# Designing an antibody against a LytTR family DNA-binding domain protein

The target is a LytTR family DNA-binding domain-containing protein from Oscillospiraceae.

Target sequence: MPKNNLETKLTAAITDAAKLIELEAGQEYTIQTANHMEKIPYKDIFYIQRDGKNSSIVSSVGTSKVRKSLQRVFDELNAPEFIFIDRGYIVNIVQIMKVSDSIAILKNGDQLPISRSHLQEVKRQINQFWGAHI

Starting antibody Fv, with heavy (HC) and light (LC) chains each numbered sequentially: VH: QVQLVQSGSELKKPGASVKVSCKASGYTFKDYDINWVRQAPGQGLEWMGWIDPDTGETTYAQGFTGRFVFSLDTSVSTAYLQISSLKAEDTAVYYCARAFYVFEDDDDDEGGLDVWGQGTTVTVSS VL: DIQMTQSPSTLSASVGDRVTITCRASQSVIKYLAWYQQKPGKAPKLLIYKASTLQSGVPSRFSGSGSGTEFTLTISSLQPDDFATYYCQQYGGELWTFGQGTKLEIK

In silico complex, binder last:
Amino acid sequence: MPKNNLETKLTAAITDAAKLIELEAGQEYTIQTANHMEKIPYKDIFYIQRDGKNSSIVSSVGTSKVRKSLQRVFDELNAPEFIFIDRGYIVNIVQIMKVSDSIAILKNGDQLPISRSHLQEVKRQINQFWGAHI
Amino acid sequence: QVQLVQSGSELKKPGASVKVSCKASGYTFKDYDINWVRQAPGQGLEWMGWIDPDTGETTYAQGFTGRFVFSLDTSVSTAYLQISSLKAEDTAVYYCARAFYVFEDDDDDEGGLDVWGQGTTVTVSS
Amino acid sequence: DIQMTQSPSTLSASVGDRVTITCRASQSVIKYLAWYQQKPGKAPKLLIYKASTLQSGVPSRFSGSGSGTEFTLTISSLQPDDFATYYCQQYGGELWTFGQGTKLEIK
Repeated sequence: MPKNNLETKLTAAITDAAKLIELEAGQEYTIQTANHMEKIPYKDIFYIQRDGKNSSIVSSVGTSKVRKSLQRVFDELNAPEFIFIDRGYIVNIVQIMKVSDSIAILKNGDQLPISRSHLQEVKRQINQFWGAHI
Repeated sequence: QVQLVQSGSELKKPGASVKVSCKASGYTFKDYDINWVRQAPGQGLEWMGWIDPDTGETTYAQGFTGRFVFSLDTSVSTAYLQISSLKAEDTAVYYCARAFYVFEDDDDDEGGLDVWGQGTTVTVSS
Repeated sequence: DIQMTQSPSTLSASVGDRVTITCRASQSVIKYLAWYQQKPGKAPKLLIYKASTLQSGVPSRFSGSGSGTEFTLTISSLQPDDFATYYCQQYGGELWTFGQGTKLEIK
């Protein structure tokens, strides 16, 4: 039996479980401007789309715009379920129903193109994400 | 050459109004937000807010939500800062600056304020 | 509002010195922090954005680092042209804020 390895493994497992619980307990994306305050649970987000100088956040409650680059929204989300599928789209993996012929089909029926350069990485990230949530 | 050219210095009495202009050239005006920054004599920089030349949308920092109004004339690629009911404490250099937001096909980047106007000194005295 | 605290307020140094200026945010701004240089009577000049990305035309002796709440600007070998006031500025929140500034003086 490895020396003191059980306590280390247990601590790591507890830490991993706490992170999964935090993800399941509903992180939120906060929009706060001088004239607007909104919180969007990550679980309600389908995807984020580039929209000129804005990013459009498409969720179960509608579309919310933020004056932030798509990369910045990605950085602020800081969560493994959000992935780029194209330079103009971030998708919530939790919302993907299937991937067929370079198309991500979402639970709300939306269909998003997966760019050729992203396809292999997208499939790999989906597999990793589902592995972490089994 | 990308530049922002501001109107000349202003000497005003308390209670008056002033309108500072900021004319853009060398780039597509609607593609970059115009920010306004105040610097009182001997003091640091103070962000006042921004205006989007494409939509007219504005954001004002706290403390600038009253007497300070951002506006545009897109036909001449010009942004304006209007200050009403001038007070002695409004004495400062006012800068316009564009927000570095370059949306390119392969790169989507946000930066700070990459091009600044030369500044407009507004002096408010009896 | 996200408060930005710079240190030191004044820094005396000699040509050739390595200098470091720090900036602390009251809450995380991720990497959305810029550094500016300002000389008397002149508009500020952007040096660094996204914490560590050098603006085009800025000498490589300038570098930035940090993320979250703690950031540094480093000048690796001070030149006569570098004596100025330096400001950090966060653009991670919806309302942007500058630090109070650091005056870099010749010793």

All structures and binding changes here are computed predictions, not measurements.

## The HC CDR3 loop and its neighbours

HC Glu110 packs against target Lys68, Ser69 and Arg72, hydrogen-bonds to the Ser69 backbone and forms a salt bridge with Arg72. What verdict would you give HC Glu110 to Pro?

Prediction: Unfavourable; modelled binding falls sharply. The variant has no reliable docking arrangement. Proline removes the carboxylate and restricts the backbone, and either could be responsible.

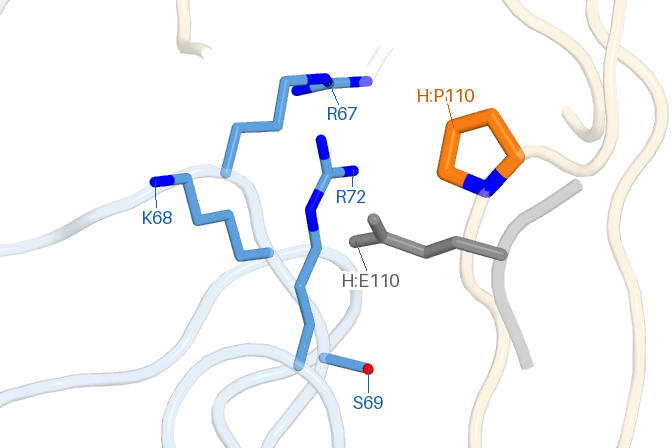
HC Glu110 to Pro, with the old side chain gray, the new one orange, and target Arg67, Lys68, Ser69 and Arg72 blue. Each close-up shows one of several predicted models, with close polar atoms joined by dashes; a bond that most other predictions lack is treated as absent in the text.

HC Asp54 grazes target Lys53, while LC Ile30 rests against target Asp75 and Glu76. Should HC Asp54 to Glu with LC Ile30 to Lys keep, gain or lose binding?

Prediction: A large loss is expected, and the antibody cannot be placed with confidence. Lysine may pack less well than isoleucine despite the nearby acids, but the two mutations are not separated.

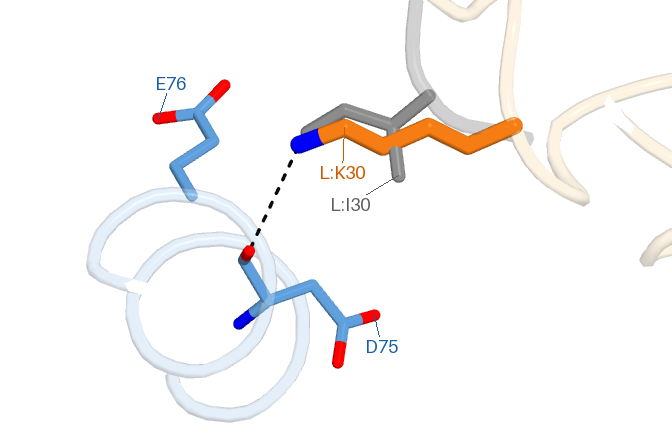
LC Ile30 to Lys beside target Asp75 and Glu76.

LC Glu94 lies against target Thr33. Is LC Glu94 to Phe worth making?

Prediction: Probably, yes. A gain is predicted, and this variant becomes the baseline. The ring covers target Gln32, Thr33 and Ala34, and HC Asp108 gains a salt bridge to target Arg50. This uncharged patch probably suits a broad nonpolar surface better than a carboxylate.

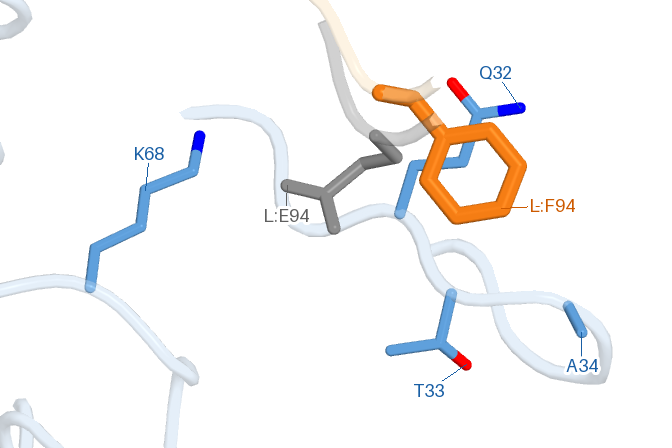
LC Glu94 to Phe with target Gln32, Thr33, Ala34 and Lys68.

HC Glu110 still bonds to the target's Ser69 backbone and pairs with its Arg72. If we introduce HC Glu110 to Tyr, does binding go down?

Prediction: Yes, computed binding drops steeply, and no dependable complex emerges. Tyrosine lacks proline's backbone restriction, so the missing carboxylate is a plausible common cause.

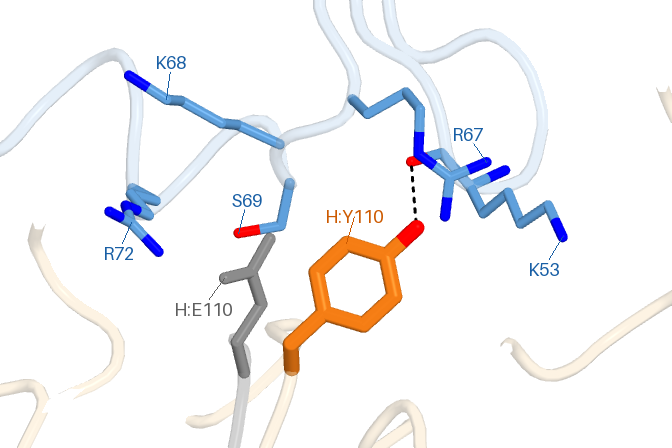
HC Glu110 to Tyr among target Lys53, Arg67, Lys68, Ser69 and Arg72.

## HC CDR2 and the two CDR3 loops

HC Asp52 forms salt bridges with target Lys53 and Arg67. HC Glu57 skims target Thr33 and Arg67, HC Thr58 skims target Ala34, and HC Asp105 just reaches target Arg87. Does combining HC Asp52 to Glu, Glu57 to Leu, Thr58 to Gln and Asp105 to Trp help or hurt?

Prediction: It helps in the model, and all four mutations enter the baseline. HC Leu57 packs against target Ala34 and Asn35. HC Glu52 bridges only to target Arg67, but HC Asp54 now pairs with both target Lys53 and Arg67. HC Asp31 gains a backbone hydrogen bond to target Lys53, HC Trp50 leaves target Arg67, and HC Gln58 and Trp105 make only light contact. The leucine packing and rearranged charges may both contribute.

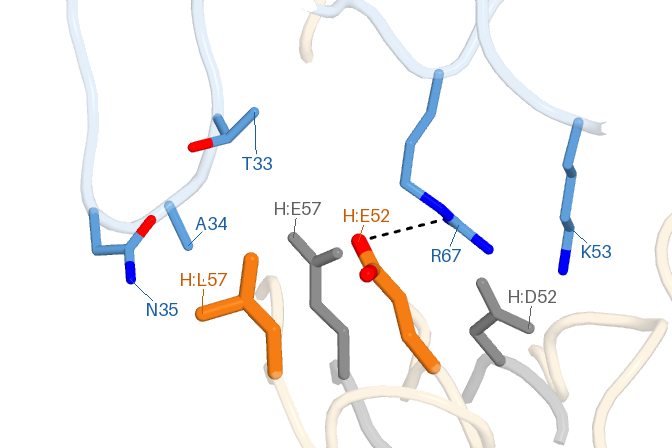
HC Asp52 to Glu and Glu57 to Leu with target Thr33, Ala34, Asn35, Lys53 and Arg67.

HC Glu110 engages target Lys68, Ser69 and Arg72, and LC Phe94 covers target Gln32 through Ala34. How would you judge HC Glu110 to Gln with LC Phe94 to Pro?

Prediction: Unfavourable; predicted binding is far weaker. Both new residues make only glancing contacts, HC Leu57 loses its packing, and HC Asp106 loses a salt bridge to target Arg87. Glutamine has glutamate's shape without its charge, which again suggests that charge matters, though proline may share the blame.

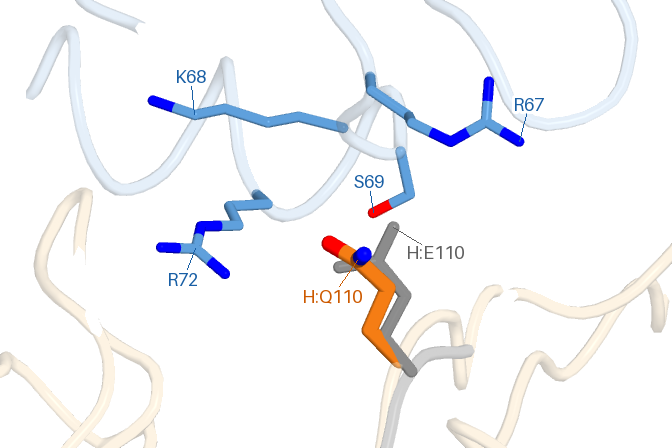
HC Glu110 to Gln near target Arg67, Lys68, Ser69 and Arg72.

HC Val102 has no consistent contact with the target. Would you expect HC Val102 to Asn to keep, gain or lose binding?

Prediction: It is expected to keep it. Asparagine finds no steady partner either, which probably explains why the added polarity matters little. The baseline retains valine.

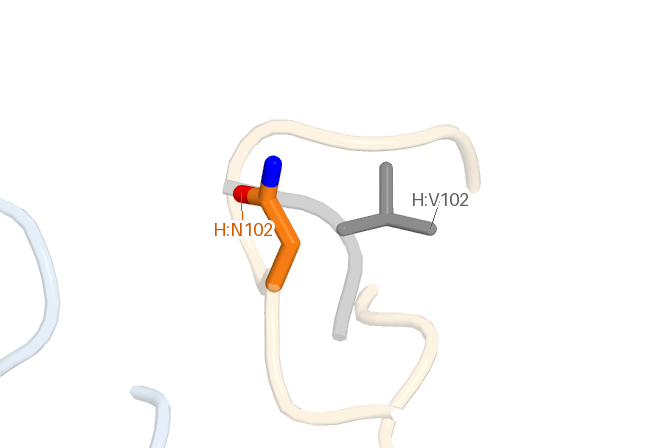
HC Val102 to Asn, with no target residue near enough to draw.

HC Lys30 grazes target Lys53, and HC Asp108 pairs with target Arg50. LC Tyr91 makes a backbone hydrogen bond to target Arg72, and LC Phe94 covers target Gln32 through Ala34. Is it worth combining HC Lys30 to Gln, HC Asp108 to Trp, LC Tyr91 to Trp and LC Phe94 to Arg?

Prediction: Probably not; binding is predicted to fall greatly. HC Gln30 gains a backbone bond to target Lys53, and LC Trp91 keeps its own. HC Trp108 trades target Arg50 for packing against Lys53, LC Arg94 misses target Ala34, HC Leu57 loses its packing, and HC Glu110 leaves target Lys68. These scattered losses may add up.

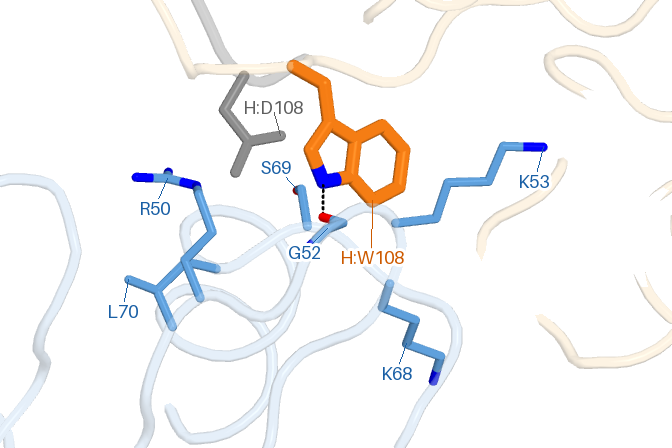
HC Asp108 to Trp among target Arg50, Gly52, Lys53, Lys68 and Ser69.

HC Tyr32 brushes target Lys53, HC Phe103 rests on target Gly52, HC Asp108 pairs with target Arg50, and LC Gly93 brushes target Arg72. With HC Tyr32 to Leu, HC Phe103 to Tyr, HC Asp108 to Glu and LC Gly93 to Tyr, does binding go down?

Prediction: Yes, modelled binding drops. HC Leu32 has no steady contact, HC Tyr103 stays on target Gly52, and LC Tyr93 only skims the surface. HC Glu108 gives up the salt bridge to lie against target Ser69. HC Leu57 again loses its packing and HC Glu110 leaves target Lys68, suggesting a shifted fit that cannot be pinned on one mutation.

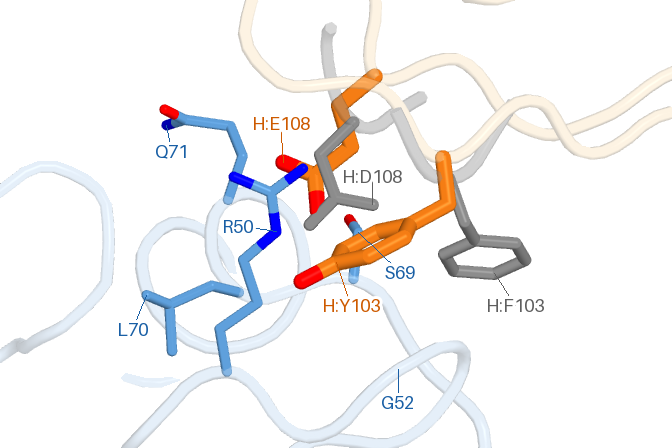
HC Asp108 to Glu and Phe103 to Tyr near target Arg50, Gly52 and Ser69, with the old binder overlaid on the new pose.

## The light-chain face and adjoining heavy-chain loops

HC Asp54 pairs with target Lys53 and Arg67. LC Tyr32 packs against target Arg72 and Asp75 and hydrogen-bonds to the latter. Does HC Asp54 to Glu with LC Tyr32 to Ala help or hurt?

Prediction: It hurts modelled binding badly, leaving the antibody's position uncertain. Alanine removes both ring and hydroxyl beside the target helix, while the longer acid may disturb the salt bridges. Either could account for the loss.

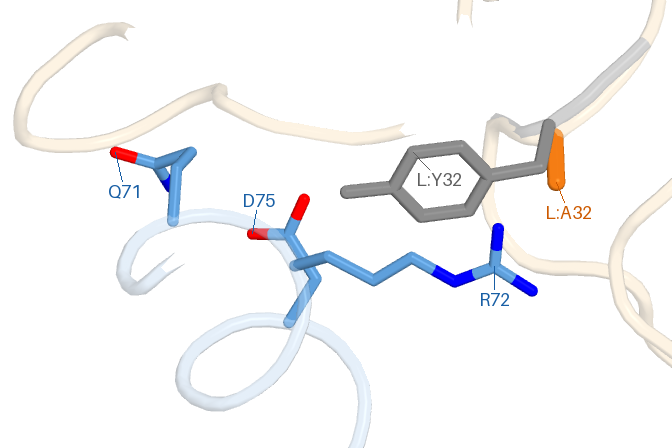
LC Tyr32 to Ala near target Gln71, Arg72 and Asp75, with the variant overlaid on the earlier pose.

HC Asp106 forms a salt bridge with target Arg87, and LC Phe94 covers target Gln32 through Ala34. What is your verdict on HC Asp106 to Tyr with LC Phe94 to Thr?

Prediction: Unfavourable; a large decline is computed. HC Tyr106 only grazes target Arg87, and LC Thr94 only grazes target Gln32. HC Asp33 gains a bridge to target Lys53, but HC Leu57 and Glu110 lose packing contacts. Removing a charge pair and a broad ring together probably outweighs that gain.

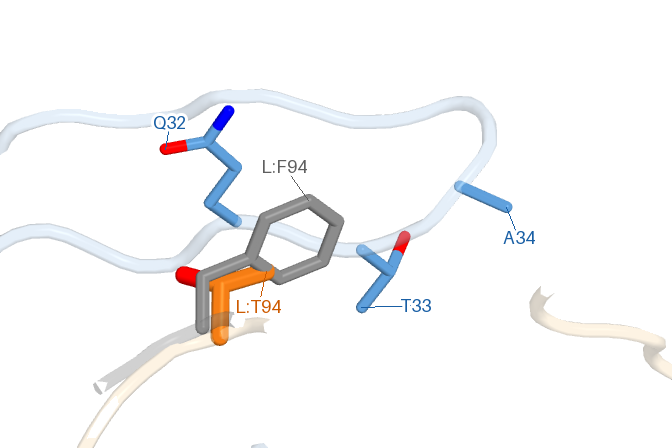
LC Phe94 to Thr beside target Gln32, Thr33 and Ala34.

LC Ile30 lies against target Asp75 and Glu76, and LC Gly92 makes a backbone hydrogen bond to target Arg72. Should LC Ile30 to Val with LC Gly92 to Val keep, gain or lose binding?

Prediction: A heavy loss is expected, with no trustworthy bound arrangement. Shortening isoleucine may weaken its packing, and replacing glycine may crowd or strain the loop.

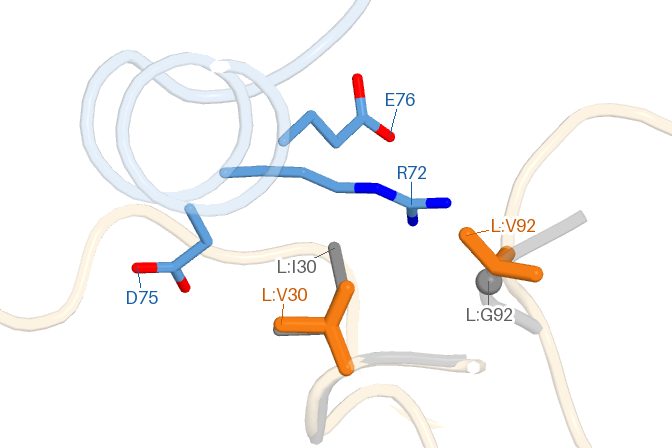
LC Gly92 to Val and Ile30 to Val near target Arg72, Asp75 and Glu76, with the variant overlaid on the earlier pose.

## The base of HC CDR3

Neither HC Phe100 nor HC Tyr101 contacts the target steadily in this baseline. Are HC Phe100 to Met and Tyr101 to Asn worth making together?

Prediction: Probably, yes. Binding is predicted to rise, and both join the baseline. HC Met100 has no steady contact, HC Asn101 just reaches target Lys53 and Arg67, and HC Asp108 loses its bridge to target Arg50. These contacts do not explain the gain.

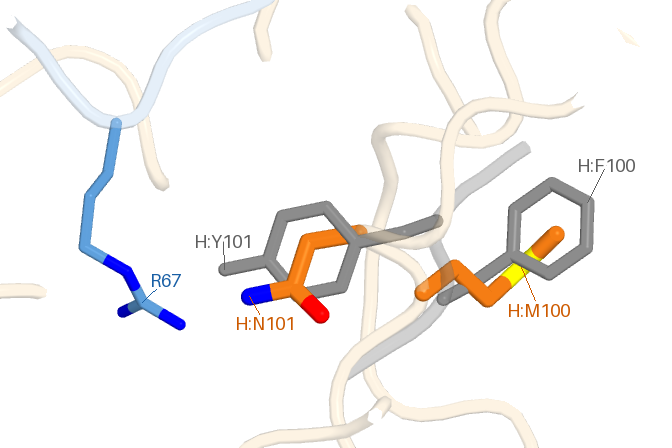
HC Tyr101 to Asn and Phe100 to Met with target Arg67.

## Around the target helix and neighbouring loops

LC Tyr91 makes a backbone hydrogen bond to target Arg72. If we introduce LC Tyr91 to Glu, does binding go down?

Prediction: No, computed binding holds about steady. The bond persists, presumably because it does not depend on the side chain. The baseline keeps tyrosine.

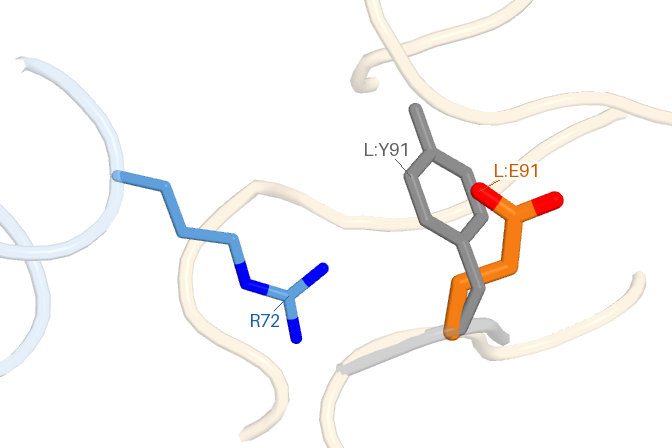
LC Tyr91 to Glu beside target Arg72.

HC Glu52 pairs with target Arg67, HC Gly56 has no regular contact, LC Tyr91 bonds to target Arg72, and LC Phe94 now covers target Gln32 and Thr33. Does combining HC Glu52 to Asp, HC Gly56 to Asp, LC Tyr91 to Thr and LC Phe94 to Leu help or hurt?

Prediction: It hurts predicted binding greatly. Both LC positions keep their contacts, HC Asp56 finds no steady partner, and HC Asp52 bridges target Lys53 and Arg67. HC Lys30, Asp33 and Trp50 gain contacts, but HC Asp54 loses both salt bridges and HC Leu57 leaves target Ala34. Those losses may dominate, though the mixed changes give no clear explanation.

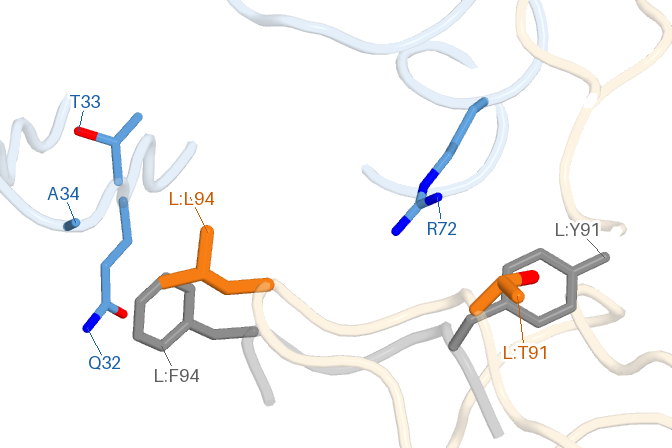
LC Phe94 to Leu and Tyr91 to Thr with target Gln32, Thr33, Ala34 and Arg72.

LC Ile30 sits against Asp75 and Glu76 on the target helix. What verdict would you give LC Ile30 to Ala?

Prediction: Unfavourable; modelled binding falls a long way. Alanine makes no lasting contact, probably because its methyl group is too short to reach the helix.

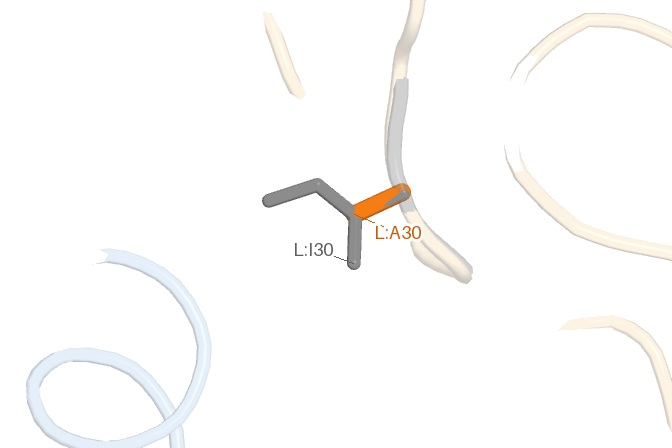
LC Ile30 to Ala, with the old binder overlaid on the new pose and no target residue near enough to draw.

## The whole interface

The best design carries LC Glu94 to Phe together with HC Asp52 to Glu, Glu57 to Leu, Thr58 to Gln, Phe100 to Met, Tyr101 to Asn and Asp105 to Trp. It is predicted to bind far better than the starting antibody, with moderate confidence in the modelled interface.

Final sequence: VH: QVQLVQSGSELKKPGASVKVSCKASGYTFKDYDINWVRQAPGQGLEWMGWIEPDTGLQTYAQGFTGRFVFSLDTSVSTAYLQISSLKAEDTAVYYCARAMNVFEWDDDDEGGLDVWGQGTTVTVSS VL: DIQMTQSPSTLSASVGDRVTITCRASQSVIKYLAWYQQKPGKAPKLLIYKASTLQSGVPSRFSGSGSGTEFTLTISSLQPDDFATYYCQQYGGFLWTFGQGTKLEIK

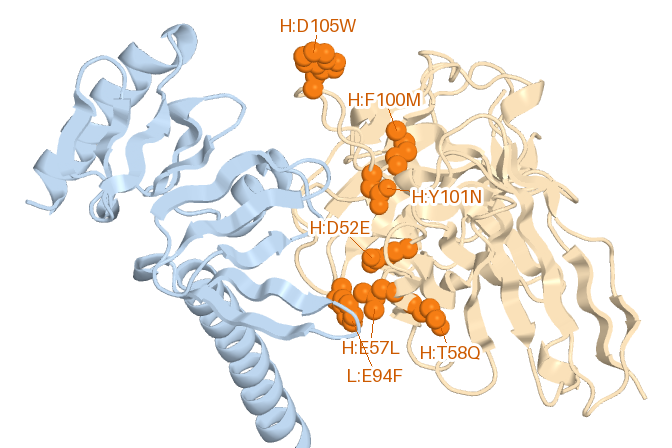
The final complex, with the target pale blue, the binder pale orange and side chains that differ from the start as orange spheres.

Around the target helix, the predictions favour glutamate at HC 110 to engage target Ser69 and Arg72, and isoleucine at LC 30 to pack against target Asp75 and Glu76. Single mutations support both choices. LC Lys31 and Tyr32 add bonds to target Asp75, while LC Tyr91 and Gly92 hold target Arg72 through backbone bonds.

On the target's uncharged stretch from Gln32 to Asn35, they favour nonpolar side chains: phenylalanine at LC 94 and, less certainly, leucine at HC 57. Opposite target Lys53 and Arg67, they favour a design with acids at HC 33, 52 and 54, though none is tested alone. HC 102 tolerates asparagine and LC 91 tolerates glutamate.

The predictions argue against removing the charge at HC 110 or shortening LC 30. On the weaker evidence of combined mutations, they also discourage losing the rings at LC 32 and 94, lengthening HC Asp54 or adding bulk at LC Gly92.